# Redesigning a nanobody interface on a cyanobacterial toxin: a residue-by-residue account

The target is a toxin from Cyanophyceae, and the binder is a nanobody. The chemical problem is one of mixed surfaces. The site is largely helical, and acidic side chains sit beside a tryptophan and a run of aliphatic residues, with a short strand along one edge. A binder must satisfy the negative charge without wasting the greasy surface next to it. Every effect below is computed from a modelled complex, and none has been tested by experiment.

Target sequence: MAAQRELSPQAQEDLIEIWSYIAQFSEEAADRIIDTIYQKADLLAQSPYMGKERSELHPSLRSFVIEKYVLFYRPIEENGIEVVRVLHGARDIEQLL

Starting nanobody sequence: QVQLQESGGGLVQPGGSLRLSCAASGSLSSYRLMGWYRQTPGNQRELVATIRSNGTTVYADSLKGRFTISRENAENTVYLQMNSLKPEDTAIYYCKYFYFRRTMRLVSYWGQGTQVTVSS

Structure prediction before any mutation:
């Protein structure tokens, strides 16, 4: 059975924001970063504990850097993840979580 | 499923204006992007403008200033106001509606397109 990866409502908005910001310069680049985020989320869903532990922010929270973005997620059940946020690394992450 | 209904295209002289509209109906998402693309013969569709559910707009860099995207708050209807039209703006204009499912899958829908022709 394939590992699950699901988006929180805020992560859905985060992806739209990322895509639309980049697409004003290049839709191809916007598609590529979204594809990269998908690929890394798939990897994390198969190995949910490989990201950096971020329990200082929230229990069970982990993070994984993807280019200029940080993917925040938590493991779910035996295999899979919930993507909680995808944020640009220069932002004040603590206040956005 | 999302259905898109476009209107407002037509023939206009250089320097004229047109207002395109696109109404979305069906199973709509709260976390979505709507926008306009255009396509000339022999080329791929290119982005014109997008607008998010929260009203944030994005324009293709080359088109700032002449085109304005807007929306109706009570409906999923977006508009493209096109001013100072030039012959190179002649294209089929497409409405696009897209969002990310909880499964991270991008889902998109396209309208049938509306022809804009700028010619004397």
């Amino acid at each position: 059975m394939a590992a699950q990866r699901e988006l929180s409502p805020q992560a859905q908005e985060d992806l739209i924001e990322i895509w639309s910001y980049i697409a004003q310069f290049s839709e191809e680049a916007a598609d590529r970063i979204i594809d990269t985020i998908y690929q890394k989320a798939d990897l994390l869903a198969q190995s949910p504990y490989m990201g950096k532990e971020r329990s200082e922010l929230h229990p069970s929270l982990r993070s994984f850097v993807i280019e200029k973005y940080v993917l925040f997620y938590r493991p779910i059940e035996e295999n899979g993840i919930e993507v909680v946020r995808v944020l640009h690394g220069a932002r004040d992450i603590e206040q956005l979580l | 499923q999302v259905q898109l209904q476009e209107s407002g295209g037509g023939l206009v002289q250089p320097g004229g204006s047109l207002r395109l509209s696109c109404a979305a109906s069906g199973s709509l998402s709260s976390y979505r992007l709507m926008g306009w693309y255009r396509q000339t013969p022999g080329n791929q569709r290119e982005l014109v403008a997008t607008i998010r559910s929260n009203g944030t707009t994005v324009y293709a860099d080359s088109l700032k200033g002449r085109f304005t995207i807007s929306r109706e708050n009570a409906e999923n209807t977006v508009y493209l106001q096109m001013n100072s039209l030039k012959p190179e703006d002649t294209a089929i204009y497409y409405c696009k509606y897209f969002y990310f499912r909880r499964t991270m899958r991008l889902v998109s829908y396209w309208g049938q397109g509306t022809q804009v022709t700028v010619s004397s």

Residues are numbered sequentially along each chain, not by an antibody scheme. In the starting model, three regions of the nanobody share the work. CDR1 places Y31 and L33 on the first target helix, and CDR2 places R52 against the target's E13. CDR3 supplies F98, F100, R102 and M104, which run from the target's W19 across to its strand. "The template" means the best-ranked design so far, and each variant is compared with it.

## 1. F100Y

The variant changes F100, in CDR3, to tyrosine. It ranks far worse than the template, which stays as it is. In the template, F100 lies against the target's L15, I16 and I34, while its backbone hydrogen-bonds to Q12. The model finds no trustworthy placement for Y100, so its new contacts cannot be read. The likely problem is polarity: tyrosine adds a hydroxyl to a ring otherwise surrounded by aliphatic side chains.

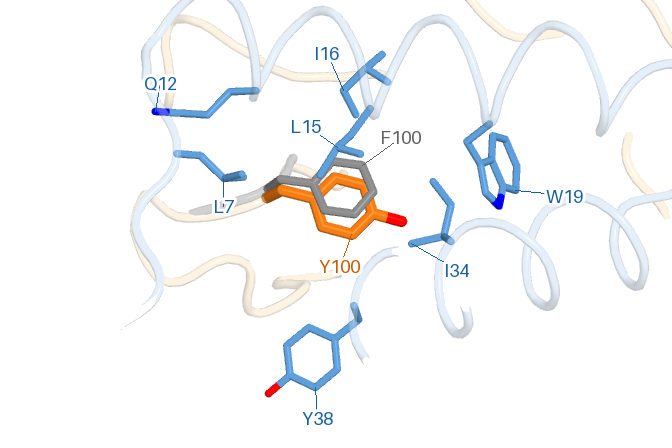
F100Y, with the old side chain in gray, the new one in orange and the target's residues, including L15, I16 and I34, in blue. The close-ups each come from a single predicted structure, whose polar contacts are dashed; the description keeps to bonds found in a majority of the models.

## 2. Y31T/R52K/F98Y

This variant alters all three loops at once: Y31T in CDR1, R52K in CDR2 and F98Y in CDR3. The combination is computed to be strongly unfavorable, and the template is kept. Before the changes, Y31 covers the target's P9, Q12 and E13, R52 forms a salt bridge with E13 and rests on I16 and E17, and F98 sits on W19. Afterwards none of the three has a reliable position. Threonine is much smaller than tyrosine, so lost coverage may contribute, but the loss cannot be assigned to any one change.

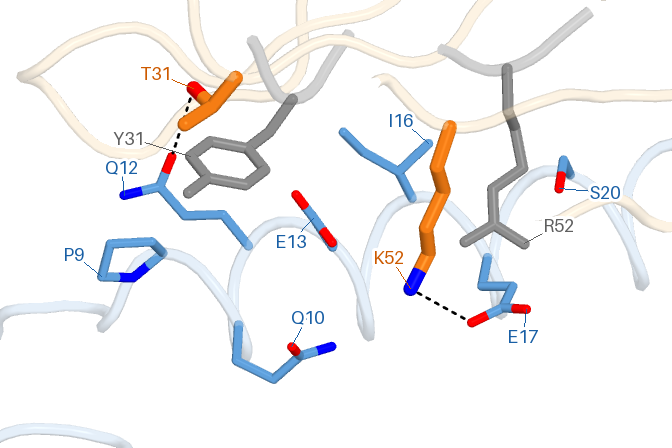
Y31T and R52K, shown with target residues including P9, Q12, E13, I16 and E17.

## 3. M104R

Here M104, in CDR3, becomes arginine. The result is a large predicted loss, so methionine remains in the template. M104 reaches the strand side of the site, touching the target's R5, L7, Y38 and A41. No dependable pose emerges for R104. Its positive charge probably suits this place badly, since the neighbors are mostly apolar and the one charged residue among them, R5, is also positive.

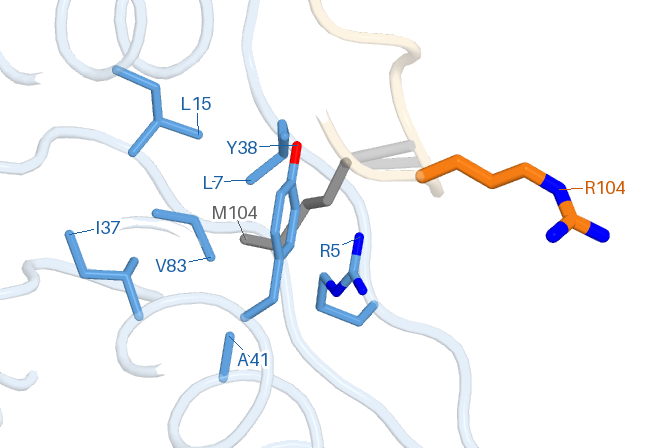
M104R, shown with target residues including R5, L7, Y38 and A41.

## 4. L106M

Late in CDR3, L106 is replaced by methionine. The variant ranks better than the template and becomes the new one. L106 has no lasting contact with the target, whereas M106 makes light contact with D31, I34 and Y38. Methionine keeps the apolar character of leucine but is longer and more flexible, which may be what lets it reach these residues. The contacts are slight, so they explain the gain only in part.

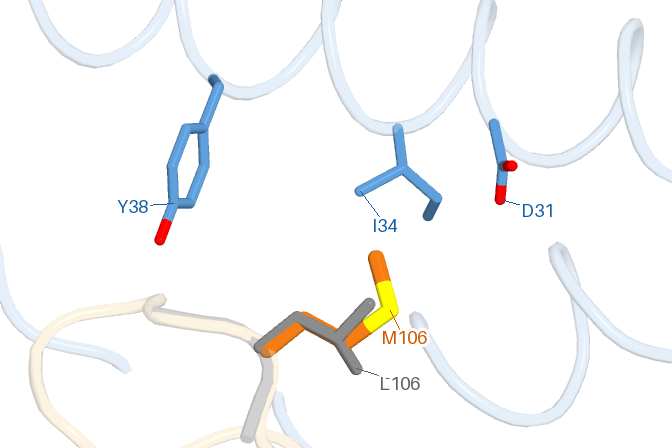
L106M, shown with the target's D31, I34 and Y38.

## 5. Y31L

This variant changes Y31, in CDR1, to leucine. It ranks worse, and the template keeps its tyrosine. Y31 now rests on the target's P9 and E13. L31 holds both and adds Q12, so a count of neighbors would point the wrong way. A plausible reason is that a purely aliphatic side chain has little to offer the polar Q12 and the charged E13.

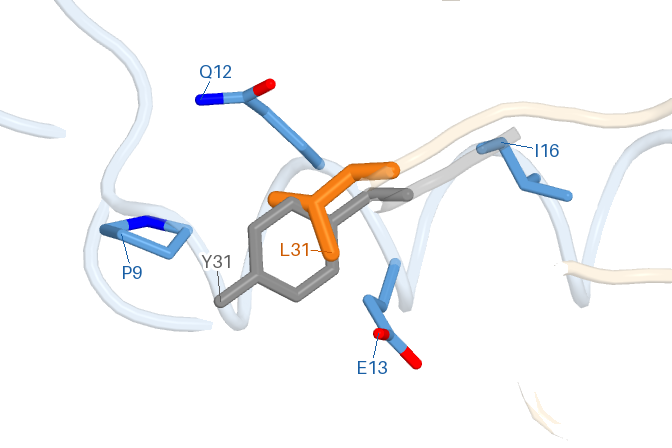
Y31L, shown with the target's P9, Q12, E13 and I16.

## 6. Y59L/F98Y

Two changes are made together: Y59L at the end of CDR2 and F98Y in CDR3. A large predicted loss follows, and neither change is carried forward. Y59 only grazes the target's Q24, and L59 loses even that. At the other position, Y98 stays on W19, gains a hydrogen bond to it and also reaches I16. Elsewhere, V58 comes away from S20, and D61 loses both its backbone-to-backbone hydrogen bond with Q24 and its contact with F25. The added hydrogen bond evidently does not make up for the rest, though the pair leaves open which change does the harm.

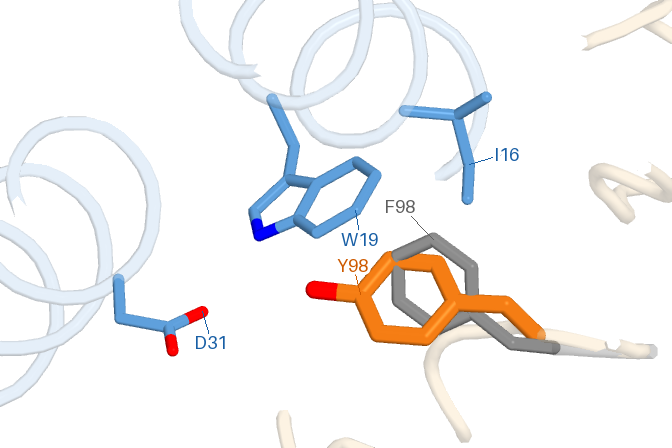
F98Y, shown with the target's I16, W19 and D31.

## 7. M104F

M104 is changed again, this time to phenylalanine. The variant ranks level with the template, which is retained. M104 touches R5, L7, Y38 and A41 on the target, and its backbone hydrogen-bonds to Y38. F104 gives up that bond and the contact with R5, but holds L7, Y38 and A41 and adds L15, I37 and V83. The even result may reflect a trade, with wider apolar contact offsetting the lost hydrogen bond.

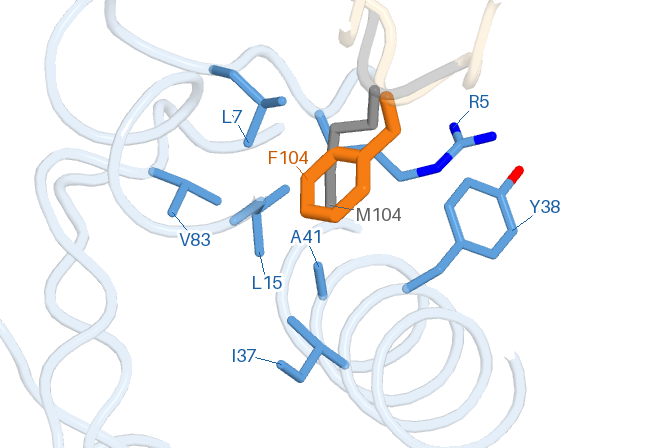
M104F, shown with target residues including L7, L15, I37, Y38, A41 and V83.

## 8. Y59F

This variant removes only the hydroxyl of Y59, in CDR2. It is computed to be neutral, and the template does not change. Tyrosine and phenylalanine alike make no more than passing contact with the target's Q24. The hydroxyl therefore appears to do no visible work at the interface.

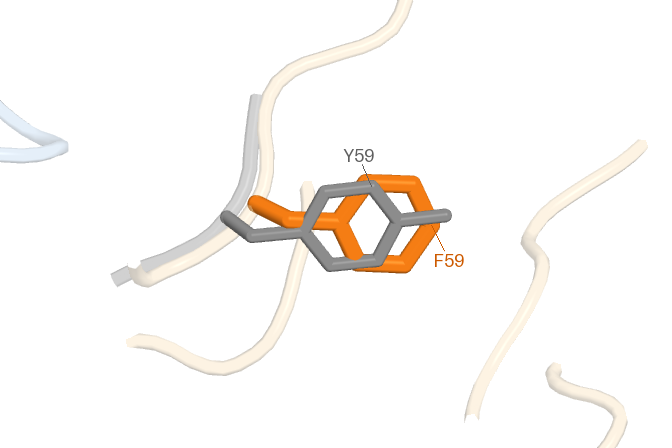
Y59F, where no target residue is close enough to be drawn.

## 9. R52K/R105I/M106L

The changes are R52K in CDR2, with R105I and M106L in CDR3. Together they rank far worse, and all three are dropped. K52 preserves the salt bridges that R52 makes with the target's E13 and E17, and it still rests on I16, but it no longer packs against E17. R105 loses its faint contact with Y38 on becoming isoleucine. L106 loses the light contacts of M106 with D31, I34 and Y38. Contacts also thin out at Y31, L33 and D61. Since M106L undoes a change that is favorable on its own, it probably accounts for part of the loss, but the remainder cannot be divided.

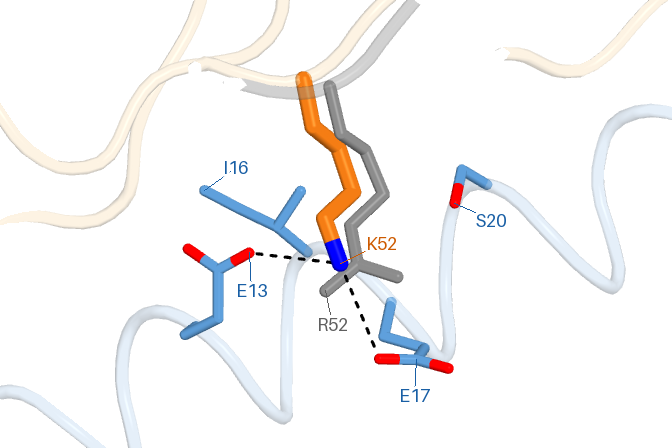
R52K, shown with the target's E13, I16, E17 and S20.

## 10. L33F

In CDR1, L33 gives way to phenylalanine. This single change is computed to be strongly unfavorable, and leucine stays. Both side chains touch the same target residues: I16, W19 and S20. The differences lie nearby, where R52 loses its packing on E17 and D61 its contact with F25. A larger, rigid ring may crowd a space that leucine already fills, disturbing its surroundings without gaining new contact.

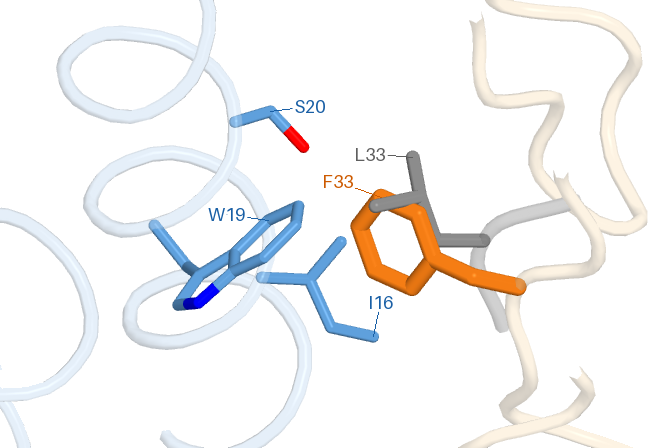
L33F, shown with the target's I16, W19 and S20.

## 11. Y31E/M104F

This variant joins Y31E in CDR1 to M104F in CDR3. The pair ranks better and replaces the template. E31 keeps contact with the target's P9 but not with E13, where a like charge would be expected to repel it. F104 again exchanges R5 and the backbone hydrogen bond to Y38 for L15 and I37, while holding L7, Y38 and A41. M104F alone is neutral against this same template, so the gain seems to need Y31E, either by itself or in combination. The contacts do not show why glutamate helps here.

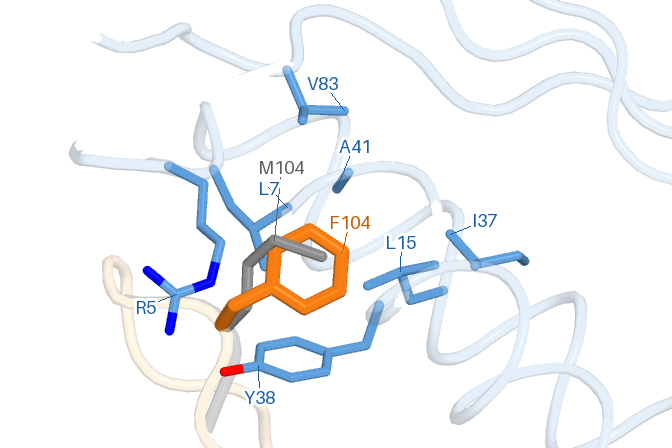
M104F, shown with target residues including L7, L15, I37, Y38 and A41.

## 12. R101T

R101, in CDR3, becomes threonine. A predicted gain results, and T101 enters the template. R101 only brushes the target's L7, and T101 does the same while also grazing Q12. The arginine makes no salt bridge here, so exchanging it for a small, neutral side chain costs no visible interaction. Beyond that, the faint contacts leave the improvement largely unexplained.

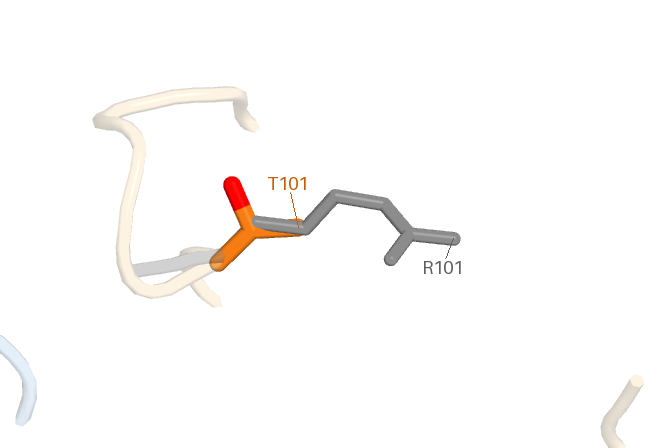
R101T, where no target residue is close enough to be drawn.

## 13. R32N/T56R/V58Y

One change falls in CDR1, R32N, and two in CDR2, T56R and V58Y. The variant ranks about the same as the template, so none is adopted. Y58 gains a hydrogen bond to the target's E17 and spreads over E17, S20, Y21 and Q24, where V58 touches only S20 and Q24. R56 skims E17, and N32 keeps a light touch on I16 but not on E13. Against these additions, R102 loses its salt bridge with E6, and E31 now sits close to the like-charged E13. Gains in one region may be cancelled by losses in another.

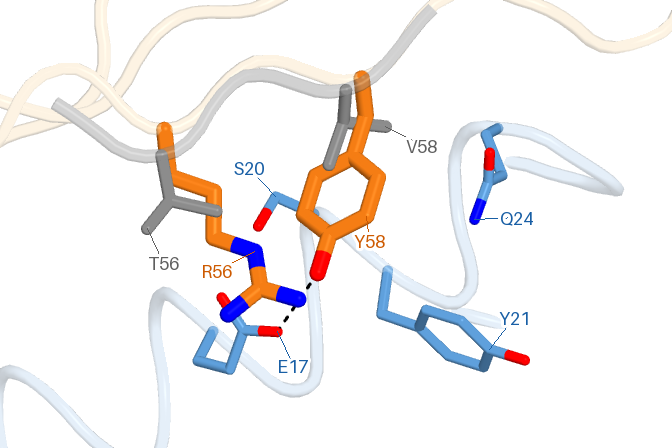
V58Y and T56R, shown with the target's E17, S20, Y21 and Q24.

## 14. R32N/R52T/F98M

This variant combines R32N in CDR1, R52T in CDR2 and F98M in CDR3. It is computed to be favorable, and all three changes pass into the template. R52 gives up its salt bridges with the target's E13 and E17, yet T52 still rests on I16 and E17 and hydrogen-bonds to E17. M98 stays on W19, and N32 keeps its light contacts with E13 and I16. Nearby, S53 gains a hydrogen bond to E13, and N54 packs against that residue. L47, V58 and D61 each lose a contact. Small polar groups may thus serve the acidic surface without a full positive charge, although the three changes cannot be ranked among themselves.

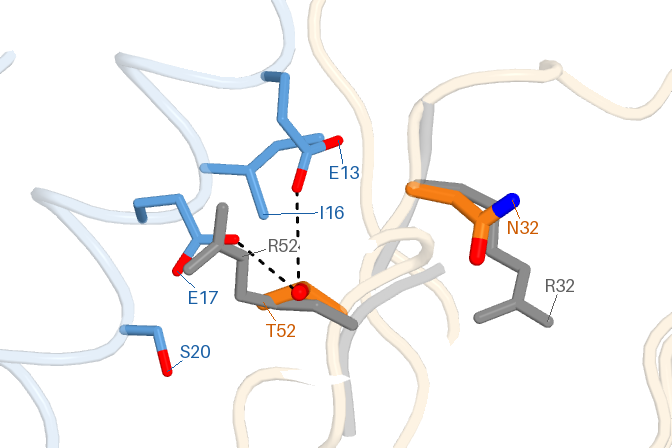
R52T and R32N, shown with the target's E13, I16, E17 and S20.

## 15. E31D/T101M/R102H

E31D in CDR1 is joined by T101M and R102H in CDR3. The combination ranks worse, leaving the template untouched. E31 packs on the target's P9 and E13, whereas the shorter D31 loses that packing and is left with its negative charge close to E13. M101 only grazes L7 and Q12, just as T101 does. H102 keeps the backbone-to-backbone hydrogen bond with L7 and adds contact with E6. The hydrogen bonds from S53 to E13 and from the backbone of F100 to Q12 both disappear. Those losses fit the poorer rank, but no single change can be held responsible.

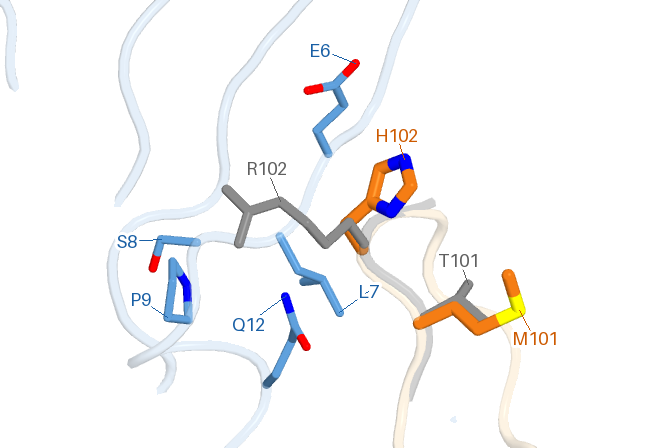
R102H and T101M, shown with the target's E6, L7, S8, P9 and Q12.

## 16. V58L

V58, in CDR2, is enlarged to leucine. The predicted effect is negligible, and valine remains. V58 rests on the target's Q24, while L58 shifts to S20. One modest contact replaces another, and both side chains are aliphatic, which is consistent with a level result.

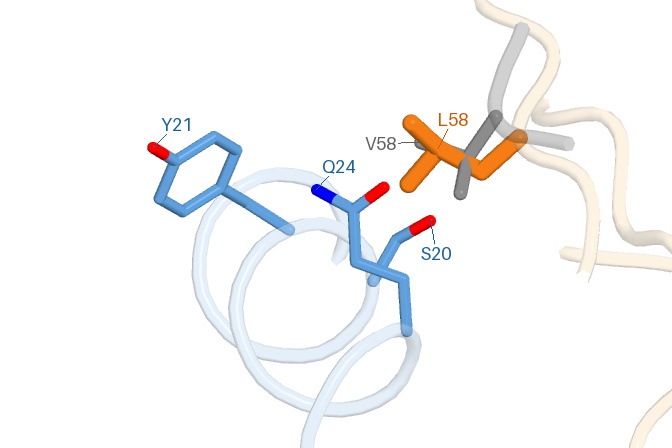
V58L, shown with the target's S20, Y21 and Q24.

## 17. N54Q/Y59G

The last variant pairs N54Q with Y59G, both in CDR2. It ranks on a par with the template, so neither change is kept. N54 and Q54 both pack on the target's E13, and both are neutral amides. Position 59 has no steady contact with the target as either tyrosine or glycine. Little at the interface changes, and the rank moves just as little.

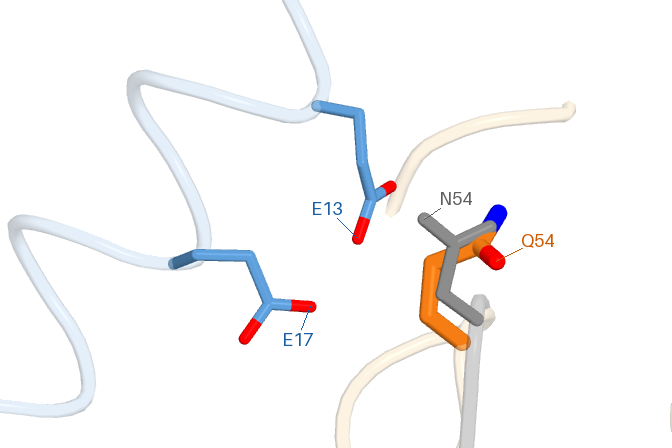
N54Q, shown with the target's E13 and E17.

## The best design

The best-ranked design is the template formed by R32N/R52T/F98M. Relative to the starting nanobody it carries Y31E, R32N, R52T, F98M, R101T, M104F and L106M, and its predicted gain over that start is large.

Final nanobody sequence: QVQLQESGGGLVQPGGSLRLSCAASGSLSSENLMGWYRQTPGNQRELVATITSNGTTVYADSLKGRFTISRENAENTVYLQMNSLKPEDTAIYYCKYMYFTRTFRMVSYWGQGTQVTVSS

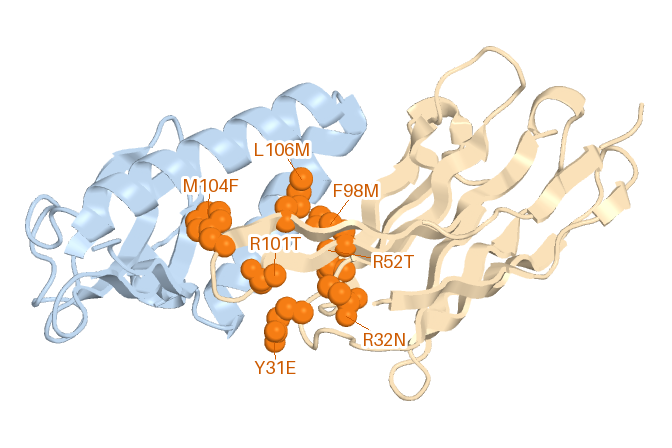
The whole final complex, with the target in pale blue, the binder in pale orange and the side chains that differ from the start as orange spheres.

## What this target wants from a binder

The predictions favor an apolar core flanked by small polar groups. F100 is the clearest anchor: it should stay an unmodified aromatic ring against the target's L15, I16 and I34, since adding a hydroxyl is heavily penalized. L33 should stay leucine over I16, W19 and S20, as phenylalanine ranks far worse there. Position 98 needs an apolar side chain on W19. Methionine belongs to a favorable combination, while tyrosine appears only in strongly unfavorable ones, so that preference is likely but not isolated.

Position 104 wants an apolar side chain facing L7, Y38 and A41. Methionine and phenylalanine rank alike when exchanged alone, and arginine is to be avoided. At position 106, methionine is favored over leucine.

Around the target's E13 and E17, the best design relies on T52, S53, N54 and T56 for polar contact. The predictions suggest that a salt bridge at position 52 is dispensable, though R52T is never tested alone. At position 31, leucine is disfavored and glutamate is part of a gain, despite the nearby E13. That preference is worth keeping but remains unexplained. Threonine at 101 is favored over arginine, again without a clear reason in the contacts.

Positions 58 and 59 tolerate several substitutions, so they offer room for other needs more than a route to stronger predicted binding. The broader lesson is to judge a change by what its neighbors lose as well as by what it gains: F98Y acquires a hydrogen bond and K52 keeps its salt bridges, yet both sit in variants that rank far worse.